Scientist: The target is a DUF4926 domain-containing protein from Cyanophyceae: MSKFQMFDSVTLNQDIQLHSGGIAPQGTDGAIVEIFKDGEAYLVELFGGWLKFTTEGEMIEASQDDPESFRDTLDVETLYPHQINSINAHQQSDKEKVRQQLLALLELLPEESILQVKDFTEFLCYKQQATSTSVVSQK

The starting design is this nanobody: QLQLVESGGGLVQAGGSMRLSCAASRNIFLGYMGWHRQAPGKQRELVAKIIGWIIQYADSVKGRFTISRDNTKNTVYLQMNSLKVEDTAVYYCAAIVSRIALGYWGQGTQVTVSS

The two are predicted to dock like this:
């Protein structure tokens, strides 16, 4: 069993010299895209800046706040386990993994959408509480 | 909710061709998109992938399989030519939604190559 799995989110714990040239600094985020020799090394996609496609199909720079934006691929590097940290290193269950995914999604939503998520979550909490207190008069 | 939906699998005679499609419900433009396969009793293995501008193939499929994508439709394709019985497997689409840095797997589609 390898330390990291396919598509785990990771960060660089040190500066990495890129084969394409330049340096990816410590803290650059990425994802596991291949596992070599049962975890002796990993291929990691390193993420760069924000881009979007125009309606004509051209790729342009974009703001992180633009919901149509996506991350560029800075580079793809072979890295060893000691060069990377898991963003979710303390993941204990499938439920905790889902929670972290939800938190990441919330960081990308505009305020109006966050309010909608809050309202729906409150509804679910109320539904759960109503089930637990069904013998109590509802006023 | 992001979903990956594979299509195009089925039964084909050896030497034949087949095209798999994998459509994402949203937001996969330049990140990792790829195909993996798992034959009975074997580990899942890479077939082909696109990461940004980089395309890679497993040695066993080079020259026979071609991966491509349509960024406007969030869809990746696998054109499989000169199919062999050894290509029989469940083929899984995989993608990373780079905006949120989350990876996803499809449910898989069966490809069966008969001799």
């Amino acid at each position: 069993m390898s330390k990291f799995q396919m598509f785990d989110s990771v960060t660089l714990n040190q500066d990495i010299q890129l084969h394409s040239g330049g340096i990816a600094p410590q803290g650059t985020d990425g994802a596991i895209v291949e596992i070599f020799k049962d975890g002796e090394a990993y291929l990691v996609e390193l993420f760069g800046g924000w881009l979007k496609f125009t309606t004509e199909g051209e790729m342009i720079e974009a703001s992180q706040d633009d919901p149509e934006s996506f991350r560029d691929t800075l580079d793809v590097e072979t890295l060893y386990p000691h060069q990377i940290n898991s963003i979710n290193a303390h993941q204990q269950s499938d439920k905790e993994k889902v929670r972290q995914q939800l938190l990441a999604l919330l960081e990308l939503l505009p305020e109006e959408s966050i309010l909608q998520v809050k309202d729906f979550t409150e509804f679910l909490c109320y539904k759960q509480q109503a089930t637990s207190t069904s013998v109590v008069s509802q006023k | 909710q992001l979903q990956l939906v594979e299509s195009g699998g089925g039964l084909v005679q050896a030497g034949g061709s087949m095209r798999l499609s994998c459509a994402a419900s949203r937001n996969i433009f330049l990140g990792y998109m790829g195909w993996h396969r798992q034959a009975p009793g074997k580990q899942r293995e890479l077939v082909a992938k696109i990461i940004g501008w980089i395309i890679q193939y497993a040695d066993s499929v080079k020259g026979r399989f071609t991966i491509s994508r349509d960024n406007t439709k969030n869809t990746v394709y696998l054109q499989m030519n000169s199919l062999k019985v050894e290509d029989t497997a469940v083929y899984y689409c995989a993608a990373i939604v780079s905006r949120i840095a989350l990876g996803y797997w499809g449910q898989g589609t069966q490809v069966t190559v008969s001799s």

How does it sit, numbering each chain sequentially rather than by antibody convention?

Colleague: The structures and binding effects here are plausible, but all are computed, not measured. The nanobody's Y32, A94, I96 and W105 gather around target F7. In CDR2, I51 and I54 cover target V76, and K49 forms a salt bridge with target E34. In CDR3, R99 hydrogen-bonds to a target loop while I100 rests against a target helix.

Scientist: What happens with Y32E? That CDR1 tyrosine lies against target F7 and V33, and its backbone hydrogen-bonds to E45.

Colleague: The variant is predicted to bind far more weakly, with no reliable placement. Glutamate probably gives up aromatic packing while bringing negative charge near target E45.

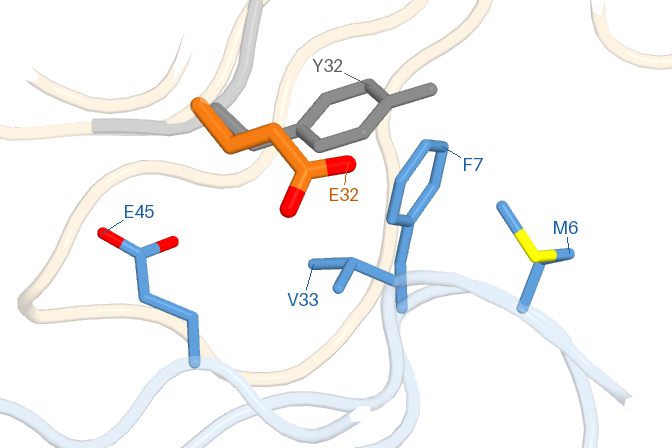
Y32E overlaid on the earlier pose near target F7, V33 and E45, with the old side chain gray, the new one orange and target residues blue. Only one of the repeated predictions is pictured each time, with dashes for its possible hydrogen bonds; the description keeps to bonds found in a majority of the models.

Scientist: And G103A, where the CDR3 glycine just grazes target F7?

Colleague: Predicted binding is essentially unchanged, so glycine stays. Alanine's methyl group does settle against F7, but apparently adds little at a ring that is already well covered.

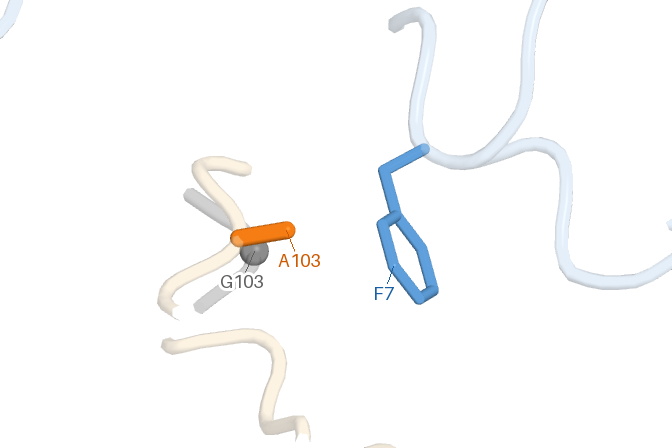
G103A beside target F7.

Scientist: Next door, binder L102 leans on Q101 in the target helix. What about L102I?

Colleague: This variant is predicted to bind more tightly and becomes the working design. Yet isoleucine has no consistent target contact here, and packing between binder S98 and target F47 is lost. The contacts don't explain the gain.

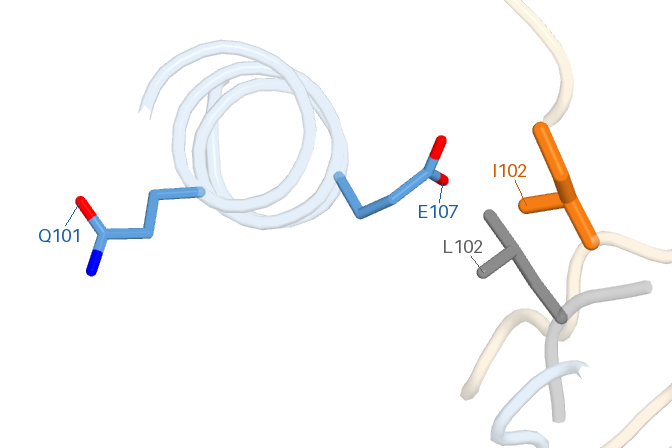
L102I with target Q101 and E107.

Scientist: How does Q56H fare? The CDR2 glutamine only brushes target E34 and L43.

Colleague: Weaker binding is predicted, so glutamine is retained. Histidine makes no lasting contact, and binder R99 loses its packing against target P67, which may reflect a shift in how the nanobody sits.

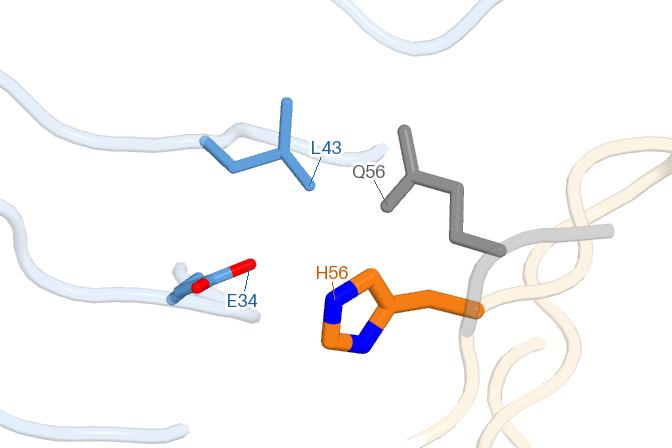
Q56H with target E34 and L43.

Scientist: Binder R99 lies against target W50 and P67, hydrogen-bonding to the backbones of Q64, D66 and S69 and to the S69 side chain. What does R99F do?

Colleague: It is predicted to bind much more weakly, and no convincing arrangement emerges. Phenylalanine could in principle pack against tryptophan, but its ring cannot donate the hydrogen bonds that likely hold this loop.

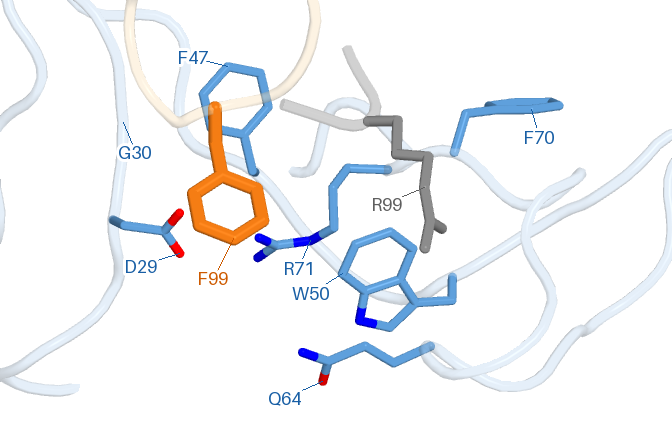
R99F overlaid on the earlier pose near target F47, W50, Q64, F70 and R71.

Scientist: Suppose that loop-binding arginine becomes small and polar, with R99S?

Colleague: Predicted binding is far weaker than for the working design, and the pose is uncertain. Serine can hydrogen-bond, but is presumably too short to reach the loop or cover target W50.

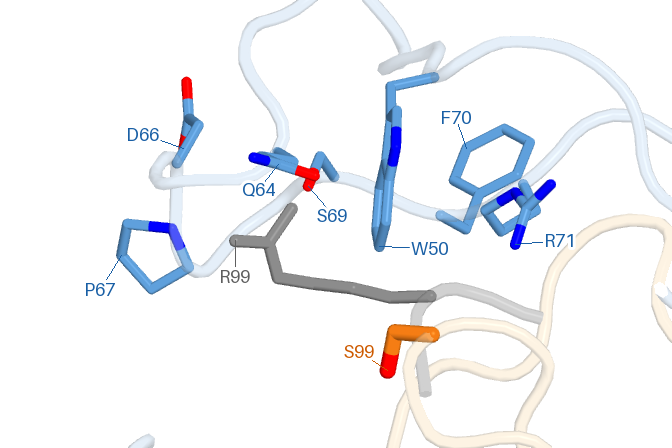
R99S with target W50, Q64, D66, P67 and S69.

Scientist: Back at the tyrosine covering target F7 and V33, how about Y32I?

Colleague: This one is predicted to bind far more weakly, without a dependable pose. Since neither glutamate nor hydrophobic isoleucine substitutes, the site seems to need tyrosine's broad, flat ring.

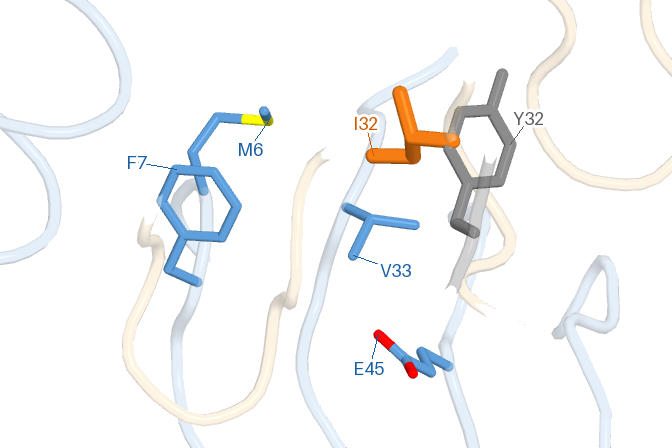
Y32I with target M6, F7, V33 and E45.

Scientist: In the working design, binder S98 only skims target F70 and R71. What comes of S98T?

Colleague: It is predicted to bind more tightly, so the working design is now L102I+S98T. Threonine nestles against target F47 and R71 and hydrogen-bonds to the R71 backbone. Binder W53 also gains contact with target D75, and binder I96 with F47. The added methyl plausibly improves packing while the hydroxyl remains available for bonding.

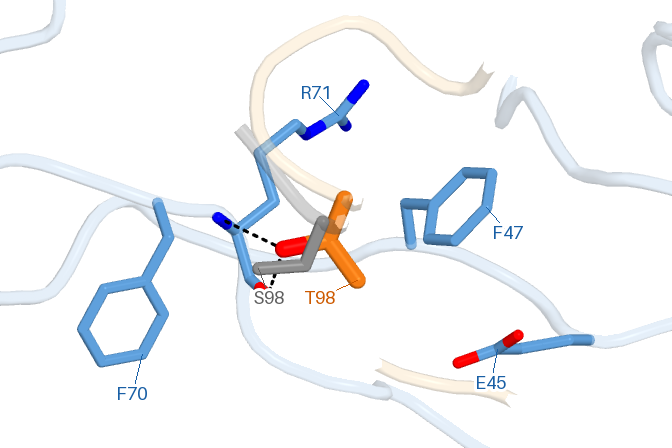
S98T with target E45, F47, F70 and R71.

Scientist: On that background, what about R99L? The arginine still contacts target W50 and the loop from Q64 to S69.

Colleague: The prediction is much weaker binding, with no trustworthy placement. Leucine keeps some hydrocarbon bulk, but that probably cannot make up for losing arginine's polar tip.

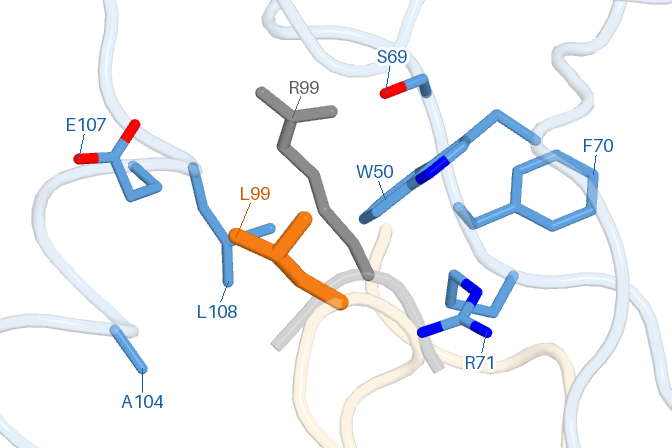
R99L with target W50, S69, F70, R71 and L108.

Scientist: And R99M, replacing the same arginine against W50 and the loop with a flexible, unbranched chain?

Colleague: It too is predicted to bind far more weakly, and its position is unresolved. Methionine mimics arginine's stalk but lacks the charged guanidinium group. Together with the other replacements, this suggests that both reach and hydrogen bonding matter.

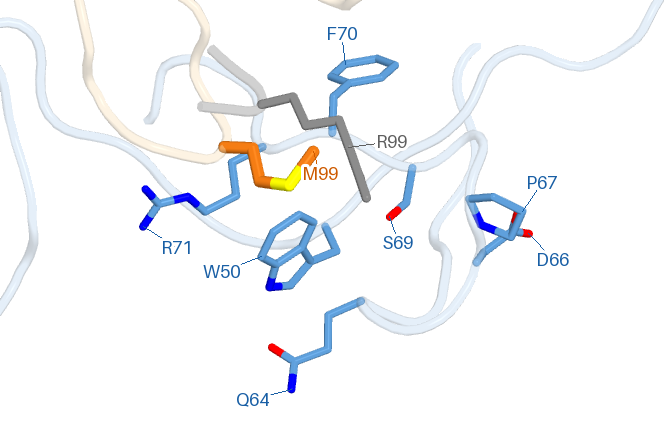
R99M with target W50, Q64, D66, P67 and S69.

Scientist: Binder I100 meets L105 and L108 on the target helix. What follows from I100G?

Colleague: Binding is predicted to weaken sharply, leaving no clear pose. Removing the side chain likely uncovers those leucines, and glycine may also make CDR3 floppier.

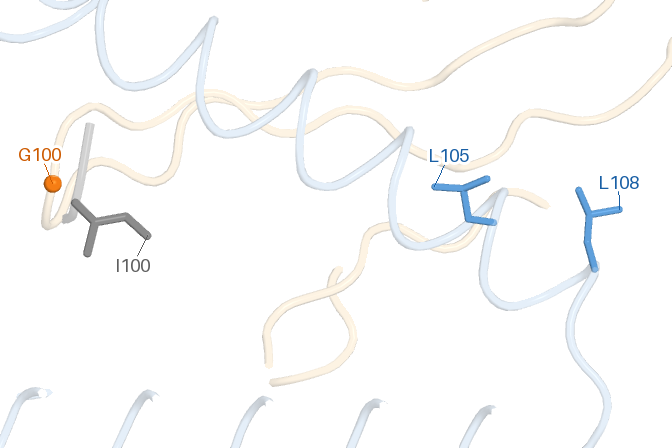
I100G with target L105 and L108.

Scientist: What about T98I? The threonine touches target F47 and R71 and bonds to the R71 backbone.

Colleague: That variant is predicted to bind much more weakly and cannot be placed with confidence. Isoleucine branches like threonine, but is larger and lacks the hydroxyl that serine and threonine share. Crowding, a lost hydrogen bond or both could be responsible.

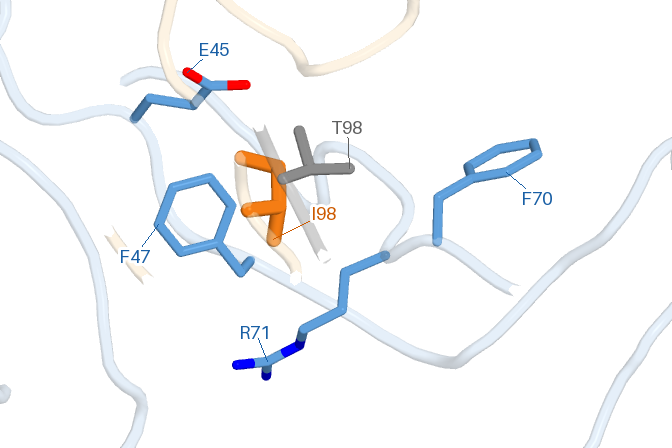
T98I overlaid on the earlier pose near target E45, F47, F70 and R71.

Scientist: In CDR1, G31 makes only glancing contact with target E45. How does G31Y compare?

Colleague: Far weaker binding is predicted, with no settled orientation. There may be no room for a ring, or CDR1 may need a backbone shape that glycine allows.

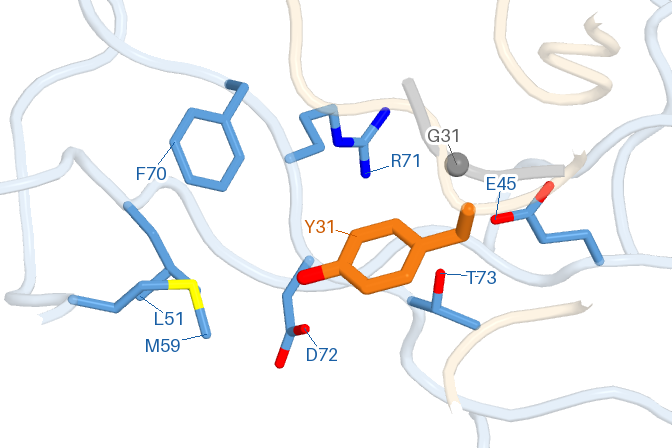
G31Y overlaid on the earlier pose near target E45, L51, M59, F70 and T73.

Scientist: Binder A95 has no regular contact with the target. What is the effect of A95S?

Colleague: It is predicted to bind more weakly, so alanine stays. Serine only grazes target F7, and the contacts offer no clear explanation.

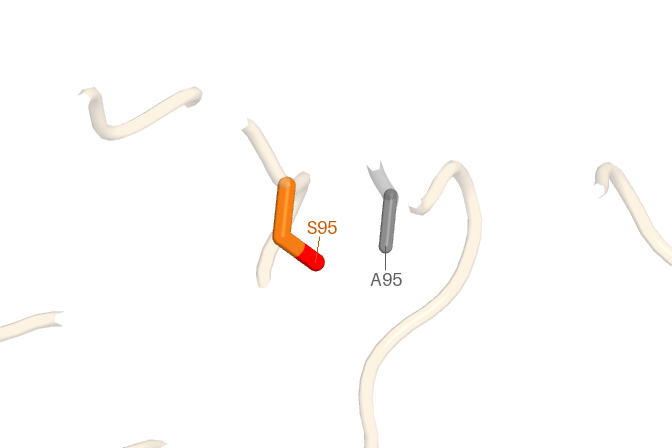
A95S in close-up, with no target residue near enough to be drawn.

Scientist: And I96R, where the CDR3 isoleucine sits against target F7 and F47?

Colleague: Compared with the working design, it is predicted to bind more weakly. Arginine packs against target F7 and A31 and hydrogen-bonds to S9 and the F7 backbone. However, binder Y32 loses its backbone bond to target E45, binder T98 its bond to target R71, and binder W53 its contact with target D75. The new interactions seem to cost more elsewhere than they return.

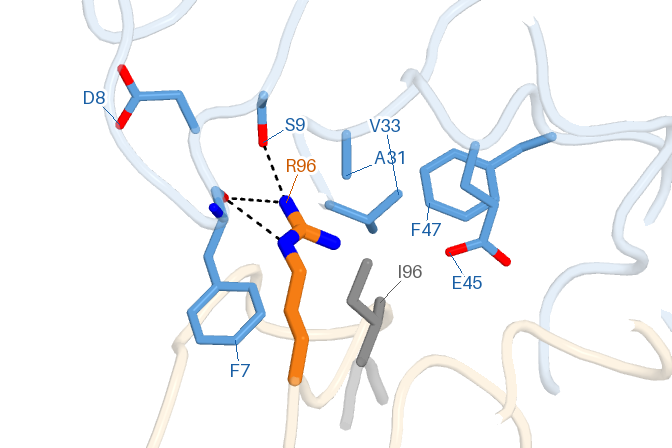
I96R with target F7, S9, A31, E45 and F47.

Scientist: Which design comes out best overall?

Colleague: The working design, L102I+S98T: QLQLVESGGGLVQAGGSMRLSCAASRNIFLGYMGWHRQAPGKQRELVAKIIGWIIQYADSVKGRFTISRDNTKNTVYLQMNSLKVEDTAVYYCAAIVTRIAIGYWGQGTQVTVSS

It is predicted to bind far more tightly than the starting design, though confidence in its modelled interface is moderate.

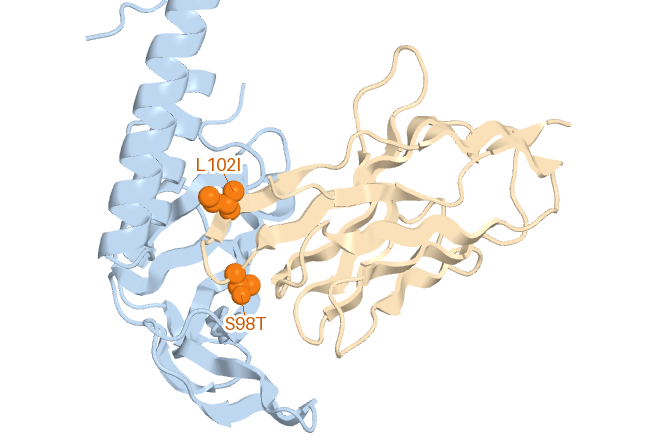
The whole final complex, with the target pale blue, the binder pale orange and the side chains of L102I+S98T as orange spheres.

Scientist: So what does this target want from a binder?

Colleague: The predictions favor tyrosine at binder position 32 over target F7 and V33, arginine at 99 reaching target W50 and the nearby loop, and a hydrophobic side chain such as isoleucine at 100 against the helix leucines. Threonine suits 98, combining compact packing with hydrogen bonding. Isoleucine is preferred at 96, against target F7 and F47, and at 102, for unclear reasons. The K49 salt bridge and the CDR2 packing persist, but no variant tests them.

The edits to avoid are those that replace Y32 or R99, strip the side chain from 100, or put bulk at 31 or 98. Histidine at 56, serine at 95 and arginine at 96 are also disfavored, though less strongly, and any new contact has to be weighed against those it displaces.